Designing a nanobody against a Bacillales DinB-like protein

The surface this nanobody covers on its target, a DinB-like domain-containing protein from Bacillales, is built mainly from helices and loops. The helices present aromatic rings, arginines and a cluster of histidines, while the loops add acidic side chains. All structures here are predicted by computer, and every outcome is calculated from the modelled interface rather than measured.

Target sequence: MLTRPTVNEYPPFYKRYIDLVPEQDLFSFLEQQSKEVDERLRDLPEDKWGYRYAPNKWRLKEVVGHIIDTELIMHFRLFHISRGDHAPLSGFDQEDYIQASPYGAYDPNSLLDYHKNVRQTTLSTLKGLTDDDWLKQGCIDDQPISTRSLAFIIAGHTLHHLNMIKEKYL

Starting nanobody: QVKLEESGGGLVQAGGSLRLSCAASGRTDSLLYSGWFRQTPGKERELVAAIFLDDGSTHYADSVKGRFTISRDNAKSTVYLQMNSLKPEDTAVYYCAAAIEDAFGYYWGPGTQVTVSS

Co-folded model of the target and the binder:
């Protein structure tokens, strides 16, 4: 049974994201969150997608692109660790990724479809994991992290940015 | 990019104090998290203390709790580690680390040696 990771299963930095995830079935939360991303954003006017709430801040498209980037990377880390692979994993620079990205040119509906597809792939990976797989540990930047921590981070990171979009972009 | 530089290391007698500084330059307005790790030869880096730069909340390893204090000066993009009641087992290279808002990896400084003599 998938349960919430304990504090020794992840670096303290991620606690901020993990703590945002409510006490409920994580699979149901992730499915509902995908619908919420779509429902909140799909009908926004085109000029809203290009909006920056301050100079040198990302456009709304780029915030959504960052959510996608992070889920792809955290999903890969989760997959890697769940296979018992102990090879160390590196961090990434989110600004460099957005700067190199094509997200500014995406049609907004295509971007939301991309997020939905990424989430569906994540859910497919999670449904295949055994109880033992959820408890496996790997290493990011010399810090231990468990498979289940990464699933909670995906949920919490997306929630963090949805909250920020509501506060700063909507 | 973010560049980190430590200062304040050195040799001190047991029971003494040192204050480490970590100055950040580059894209510092996105930094959310900073802290100190330490490493002895043949061992992995261990977290010593960390601070969230937005709200000031802190975390300490049990081995240093009550003796070390992490603090910040956001206007100077600088984080400090006050190390009191130093013990020989605190001898290590101390590395400053920082993470930007959503990065899932650290920027690292080059490290500064702290040596605590008996």
């Amino acid at each position: 049974m998938l349960t919430r990771p304990t504090v020794n299963e992840y670096p303290p930095f991620y606690k901020r994201y993990i703590d945002l995830v409510p006490e409920q079935d994580l699979f149901s939360f992730l499915e509902q969150q995908s619908k919420e991303v779509d429902e909140r954003l799909r009908d926004l006017p085109e000029d809203k997608w290009g909006y920056r709430y301050a100079p040198n801040k990302w456009r709304l498209k780029e915030v959504v692109g960052h959510i996608i980037d992070t889920e792809l990377i955290m999903h890969f880390r989760l997959f890697h660790i769940s296979r018992g692979d102990h090879a160390p994993l590196s961090g990434f620079d989110q600004e460099d990724y957005i700067q190199a990205s094509p997200y500014g040119a995406y049609d907004p509906n295509s971007l939301l479809d991309y997020h939905k597809n990424v989430r569906q792939t994540t859910l497919s990976t999670l449904k295949g994991l055994t109880d033992d797989d959820w408890l496996k540990q790997g290493c990011i930047d010399d810090q231990p992290i468990s498979t289940r921590s990464l699933a909670f981070i995906i949920a919490g990171h997306t929630l963090h940015h949805l909250n920020m979009i509501k506060e700063k972009y909507l | 990019q973010v560049k980190l530089e430590e200062s304040g290391g050195g040799l001190v007698q047991a029971g003494g104090s040192l204050r480490l500084s970590c100055a950040a330059s580059g894209r510092t307005d996105s930094l959310l998290y900073s802290g100190w790790f330490r490493q002895t030869p043949g061992k992995e880096r261990e977290l010593v203390a960390a601070i969230f730069l937005d709200d000031g909340s802190t975390h300490y390893a049990d081995s240093v709790k009550g003796r070390f204090t992490i603090s910040r000066d956001n206007a100077k993009s600088t984080v400090y580690l006050q190390m009191n009641s130093l013990k020989p087992e605190d001898t290590a290279v101390y590395y400053c680390a920082a993470a930007i808002e959503d990065a899932f990896g650290y920027y690292w400084g080059p490290g500064t040696q702290v040596t605590v003599s008996s």

Numbering runs sequentially along each chain, without an antibody scheme. Each round mutates the best design so far, called the parent sequence, and is compared with it.

Round 1 pairs p.Leu32Tyr in CDR1 with p.Phe104Pro in CDR3. The binder's Leu32 rests on target Phe13. Its Phe104 sits among target Phe13, Tyr14, Tyr17, Thr70, Met74, Phe92 and His157, with a backbone hydrogen bond to Arg77. The pair is computed to be unfavorable and is dropped. No reliable binding arrangement emerges. Proline probably cannot fill the ring's pocket and may distort the loop, though the tyrosine could also contribute.

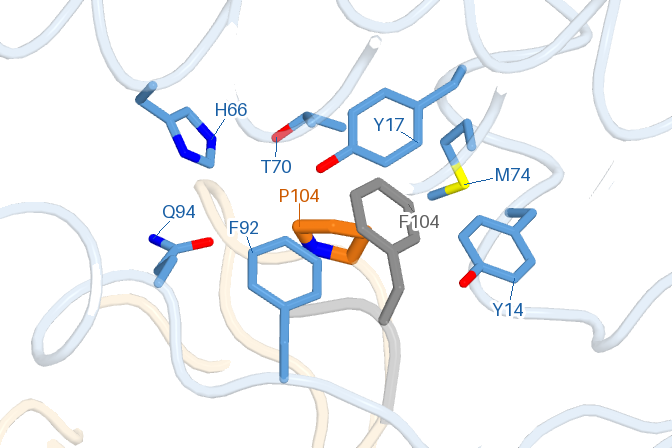
The p.Phe104Pro mutation, with the old side chain gray, the new one orange, and target residues including Tyr14, Met74 and Phe92 blue. Dashes in these pictures mark polar contacts in a single prediction; a bond that most other predictions lack is treated as absent in the text.

Round 2 combines p.Asp55Trp in CDR2 with p.Asp102Gln in CDR3. Binder Asp55 forms a salt bridge with target Arg16, while binder Asp102 hydrogen-bonds to the target's Tyr17, His66, His157 and His161. This variant is inferior by the score and cannot be placed with confidence. Both mutations remove a negative charge from polar surroundings that seem to suit it.

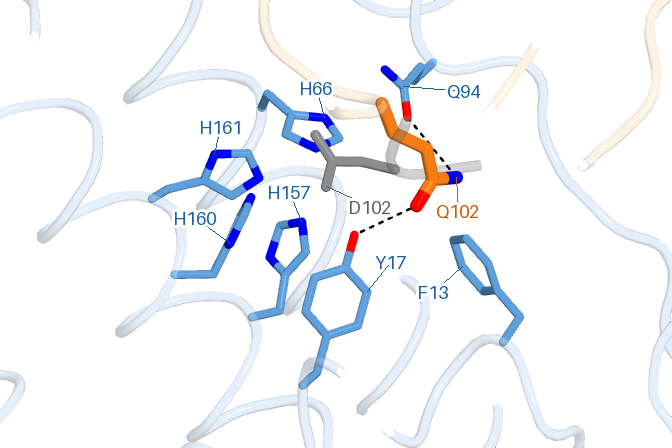
The p.Asp102Gln mutation beside target Tyr17, His66, His157 and His161.

Round 3 introduces p.Phe52Trp in CDR2, with p.Ala99Leu and p.Ala103Ser in CDR3. In the binder, Phe52 lies against target Phe13 and Arg16, Ala99 touches target Phe13, and the Ala103 backbone hydrogen-bonds to target Gln94. The combination is computed to be favorable and becomes the parent sequence. The new residues keep those partners, and Ser103 adds a hydrogen bond to the backbone of target Phe92. Fuller packing around Phe13 or the added bond could explain the gain.

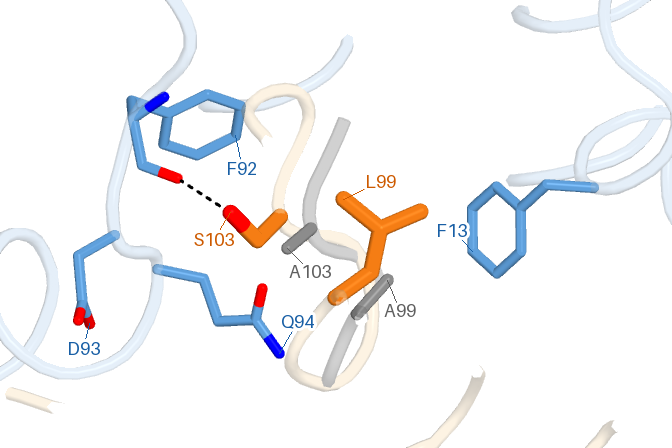
The p.Ala103Ser and p.Ala99Leu mutations with target Phe13, Phe92 and Gln94.

Round 4 makes p.Tyr33Val in CDR1 and p.Leu99Lys, replacing binder residues that both lean on target Phe13. The result is far inferior by the score, with no dependable model of the complex. Valine may be too short to reach the ring, and lysine would bring a charge to a nonpolar contact.

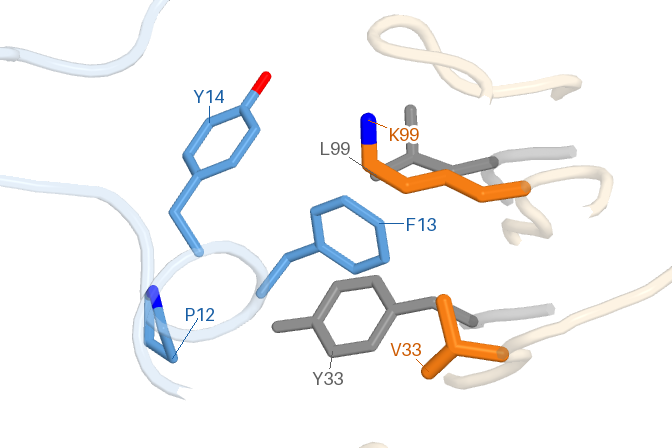
The p.Tyr33Val and p.Leu99Lys mutations near target Pro12, Phe13 and Tyr14.

Round 5 tests p.Asp55Tyr with p.Tyr106Arg. Binder Asp55 pairs with target Arg16, and Tyr106 in CDR3 lies against target Asp141 and hydrogen-bonds to Gln143. Together the mutations are computed to be strongly unfavorable, leaving the nanobody's position uncertain. Arginine might seem a natural partner for Asp141, but any such attraction apparently fails to make up for the residues removed.

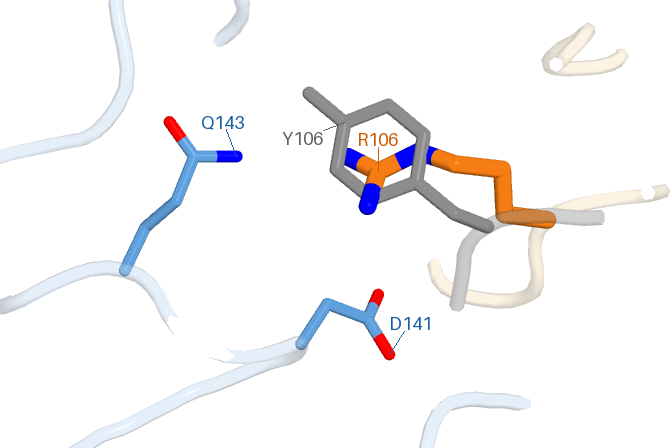
The p.Tyr106Arg mutation beside target Asp141 and Gln143.

Round 6 joins p.Asp102Gln to p.Phe104Ile. Binder Asp102 bonds to the target's Tyr17 and histidine cluster, while binder Phe104 nestles against target Tyr14, Thr70, Met74 and Phe92. By the score, the variant is much inferior, and no trustworthy complex is predicted. Glutamine lacks the charge, and branched isoleucine probably fits poorly where a flat ring sits, but their effects cannot be separated.

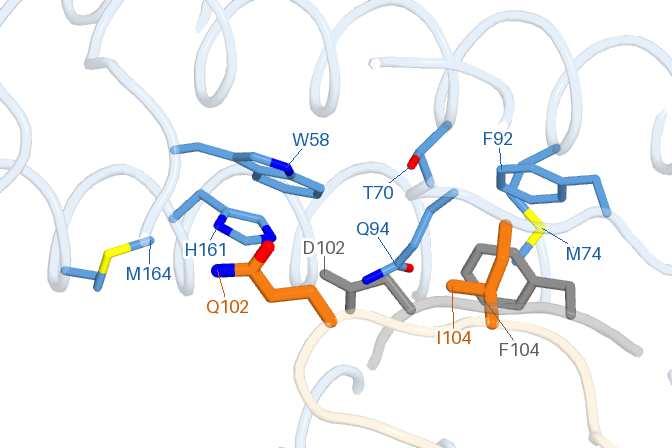
The p.Phe104Ile and p.Asp102Gln mutations with target Thr70, Met74, Phe92 and His161.

Round 7 brings together p.Arg27Asn, p.Tyr33Ile and p.Phe104Tyr. Arg27 in CDR1 forms a salt bridge with target Asp93 and touches Glu95. Binder Tyr33 meets target Phe13, and binder Phe104 occupies its pocket. The set is computed to be highly unfavorable and yields no convincing placement. Burying a hydroxyl in the largely nonpolar pocket may be costly, as may either CDR1 change.

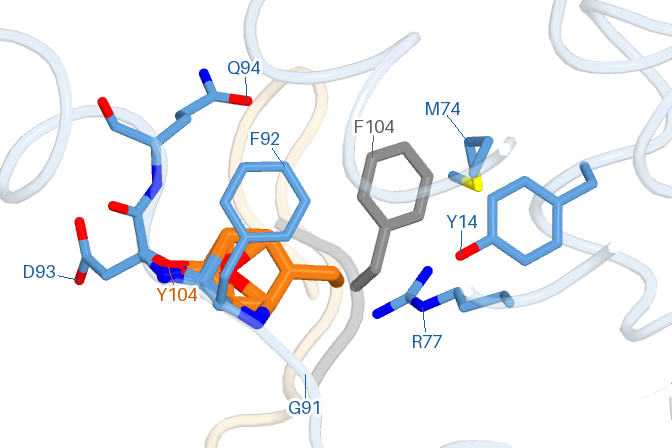
The p.Phe104Tyr mutation among target Tyr14, Met74, Arg77 and Phe92.

Round 8 makes only p.Tyr33Phe, at a binder ring that rests on target Phe13. It is far inferior by the score, and the complex is no longer modelled with confidence. Since only the hydroxyl is removed, that group appears to matter, although the packing seen in this parent sequence does not explain why.

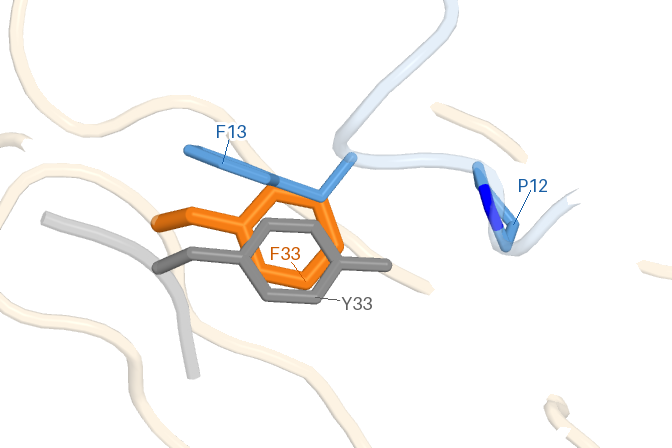
The p.Tyr33Phe mutation next to target Pro12 and Phe13.

Round 9 couples p.Leu32Ile with p.Trp52Met. Binder Leu32 now only grazes target Phe13 and Arg16, whereas binder Trp52 presses against both. The pair is computed to be unfavorable. Ile32 gains packing on Phe13, but Met52 leaves that ring and merely brushes Arg16, and binder Asp55 loses its salt bridge. The broad tryptophan ring may help hold the target's arginine in place for that pairing.

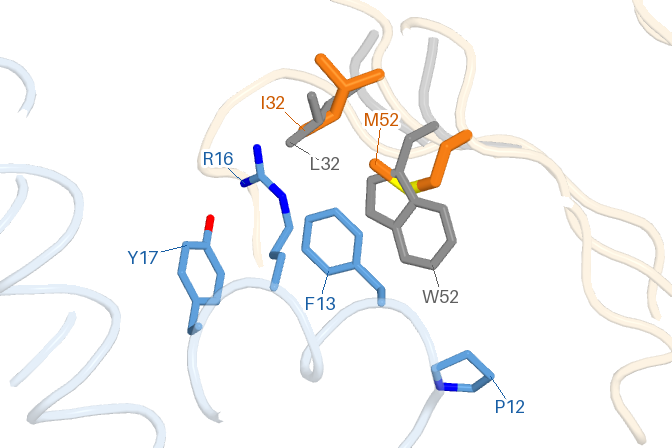
The p.Trp52Met and p.Leu32Ile mutations with target Phe13 and Arg16.

Round 10 applies p.Trp52Tyr alone, changing the same binder contact with target Phe13 and Arg16. The score rates it greatly inferior, and no reliable arrangement is found. Smaller size is an incomplete explanation, because designs with phenylalanine or methionine here can still be placed on the target. The hydroxyl may be poorly accommodated.

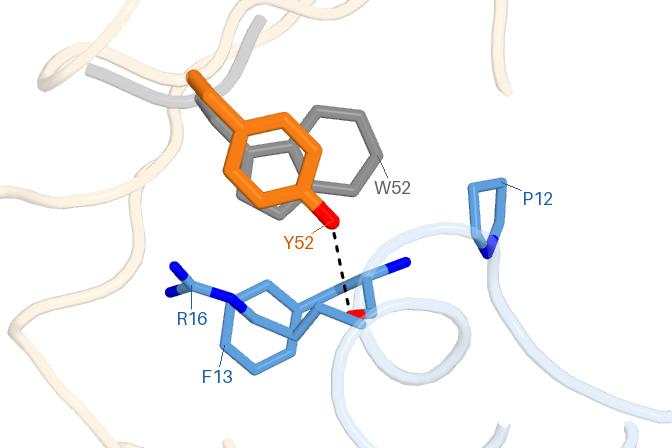
The p.Trp52Tyr mutation beside target Pro12, Phe13 and Arg16.

Round 11 makes p.Ser30Ile in CDR1 and p.Gly105Lys in CDR3. Binder Ser30 has no consistent target contact, and binder Gly105 skims target Gly91, Phe92 and Asp141. The variant is superior by the score and replaces the round 3 design as the parent sequence. Lys105 lies along target Gly91, Phe92 and Asp93 and makes a main-chain hydrogen bond with the Phe92 backbone, while Ile30 finds no lasting partner. Binder Arg27 loses its contacts with target Asp93 and Glu95, and binder Ser103 loses its bond to Phe92. The closer fit at position 105 plausibly outweighs these losses, though an indirect effect of Ile30 remains possible.

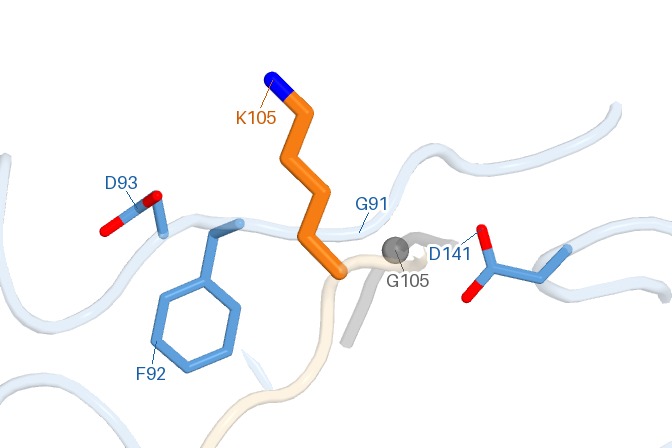
The p.Gly105Lys mutation with target Gly91, Phe92, Asp93 and Asp141.

Round 12 tests p.Tyr33Leu with p.Lys105Ile. In this parent sequence, binder Tyr33 both touches target Phe13 and hydrogen-bonds to its backbone, while binder Lys105 follows the target's Gly91 to Asp93 loop. The pair is computed to be very unfavorable, with no credible placement. Leucine cannot make the tyrosine's bond, and neither can valine, isoleucine or phenylalanine, which suggests a shared weakness at position 33. Isoleucine at 105 may also crowd the loop.

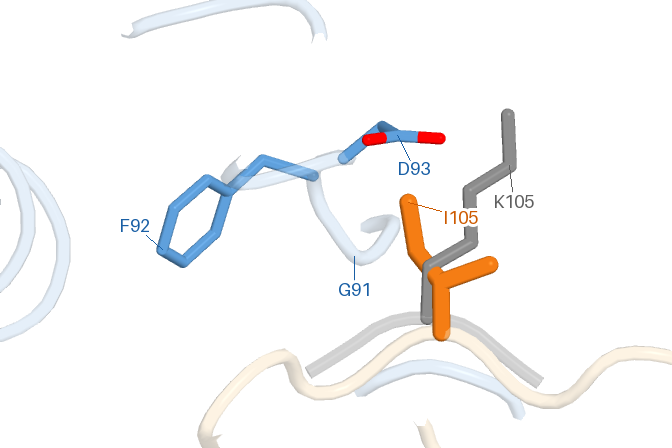
The p.Lys105Ile mutation alongside target Gly91, Phe92 and Asp93.

Round 13 combines p.Trp52Ile, p.Phe104Asn and p.Lys105Ser. Binder Trp52 covers target Phe13 and Arg16. Binder Phe104 and Lys105 occupy the pocket and the adjoining loop surface, each bonding backbone to backbone with target Phe92. This design is far inferior by the score, and its binding geometry is unresolved. All three side chains shrink, so a broad loss of packing is a likely cause.

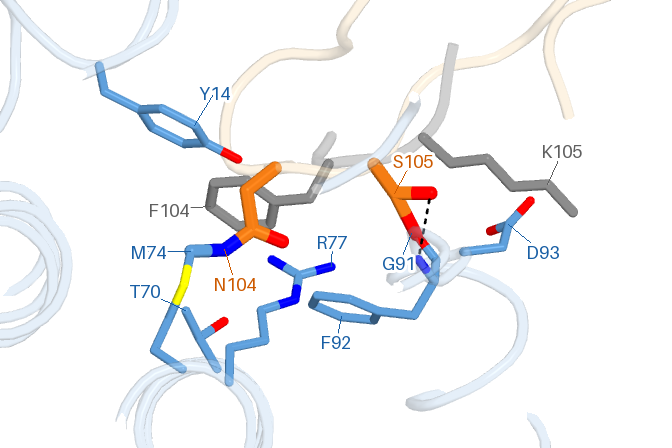
The p.Phe104Asn and p.Lys105Ser mutations with target Tyr14, Met74, Phe92 and Asp93.

Round 14 introduces p.Trp52Phe and p.Ser103Pro. Binder Trp52 sits on target Phe13 and Arg16, while binder Ser103 has only glancing contact with target Phe13 and Gln94. The combination is computed to be strongly unfavorable and gives no dependable complex. The starting design accommodates Phe52, so suspicion falls on proline constraining CDR3, but neither mutation is tested alone.

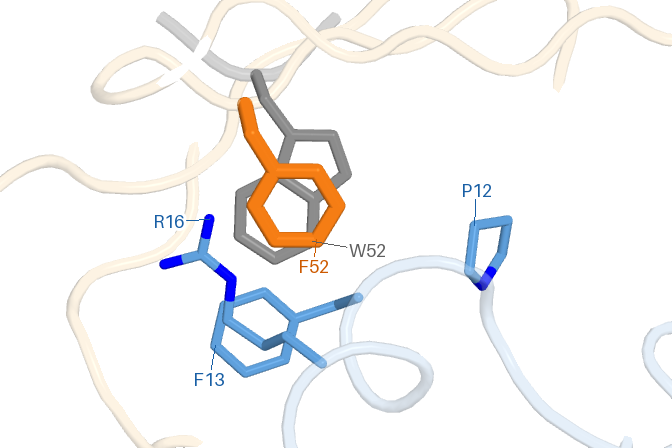
The p.Trp52Phe mutation near target Pro12, Phe13 and Arg16.

Round 15 makes p.Ser57Asp, at a CDR2 residue that lightly brushes target Arg16. The mutation is computed to be favorable and is carried into the parent sequence. Asp57 makes no persistent contact with the target, so direct interactions do not explain the gain. Longer-range attraction to Arg16 is one possibility.

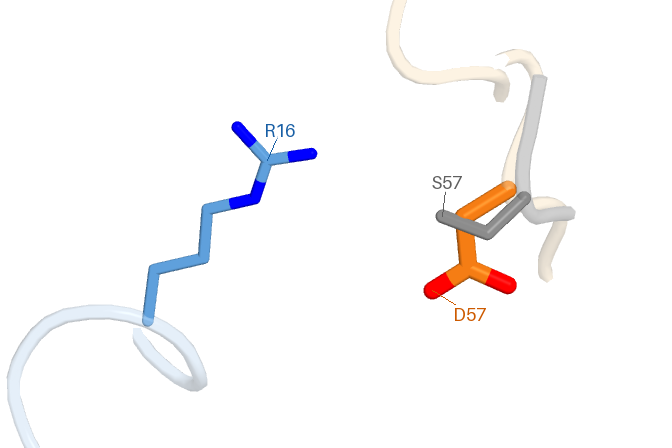
The p.Ser57Asp mutation with target Arg16.

Round 16 alters CDR3 with p.Leu99Tyr, p.Ile100Trp and p.Tyr107Leu. Binder Leu99 rests on target Phe13, while binder Ile100 and Tyr107 just reach target Gln94 and Asp93, respectively. The variant is much inferior by the score and is discarded. Tyr99 meets target Phe13 and Tyr14, Trp100 makes only faint contacts, and Leu107 has no stable partner. The nanobody shifts, so its Glu101 gains a hydrogen bond to target His161 and its Asp102 gains contacts with target His66 and Thr70. Meanwhile, framework Phe37 separates from target Gln143, and framework Arg45 loses its packing and salt bridge with target Asp142. The bulkier rings may tip the framework away from the target.

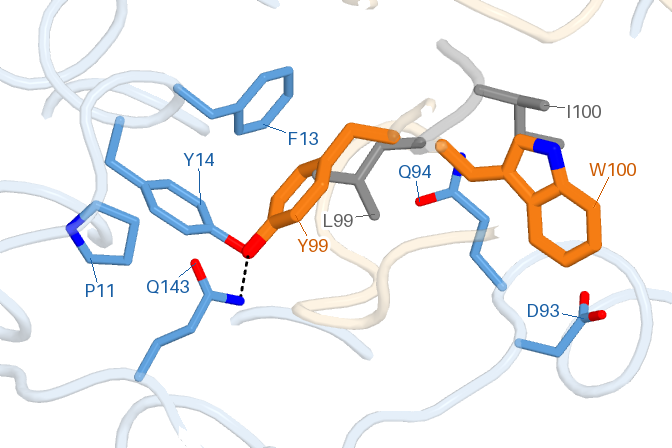
The p.Leu99Tyr and p.Ile100Trp mutations with target Phe13, Tyr14, Asp93 and Gln94.

The best design overall comes from round 15 and carries p.Ser30Ile, p.Phe52Trp, p.Ser57Asp, p.Ala99Leu, p.Ala103Ser and p.Gly105Lys. It is far superior to the starting nanobody by the score, and its interface is predicted with moderate confidence.

Final nanobody: QVKLEESGGGLVQAGGSLRLSCAASGRTDILLYSGWFRQTPGKERELVAAIWLDDGDTHYADSVKGRFTISRDNAKSTVYLQMNSLKPEDTAVYYCAALIEDSFKYYWGPGTQVTVSS

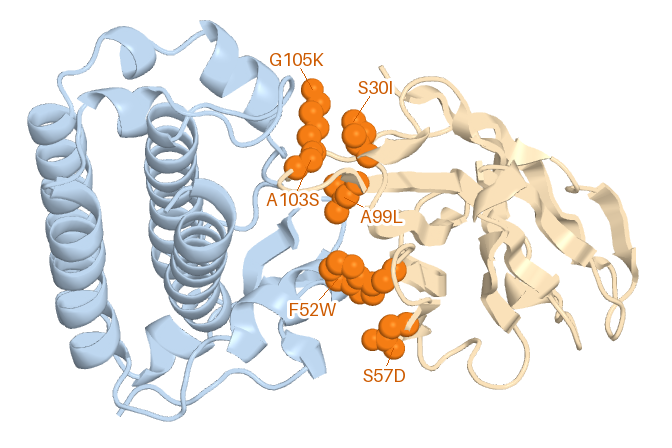
The whole final complex, with the target pale blue, the binder pale orange, and side chains that differ from the start as orange spheres.

For this target, the predictions favor a binder that surrounds target Phe13 with tyrosine at 33, tryptophan at 52 and a nonpolar side chain such as leucine at 99. The evidence is clearest at 33 and 52, where even a single swap to another aromatic residue is computed to be very costly. Near target Arg16 they favor negative charge, with binder Asp54 and Asp55 forming salt bridges and Asp57 nearby.

In CDR3, the favored pattern is phenylalanine at 104 in the pocket lined by target Tyr14, Met74 and Phe92, aspartate at 102 facing the histidines, and serine at 103 bonding to target Gln94. Lysine at 105 follows the target's Phe92 loop, and tyrosine at 106 meets target Asp141 and Gln143. These preferences come from combined mutations and are less certain individually. The framework also takes part, with Phe37, Arg45 and Leu47 covering target Gln143, Asp142 and Pro12.

The predictions argue against removing the acidic side chains or the Tyr33 hydroxyl, replacing Trp52 or Phe104, placing proline at 103 or 104, and adding CDR3 bulk at the expense of framework contacts.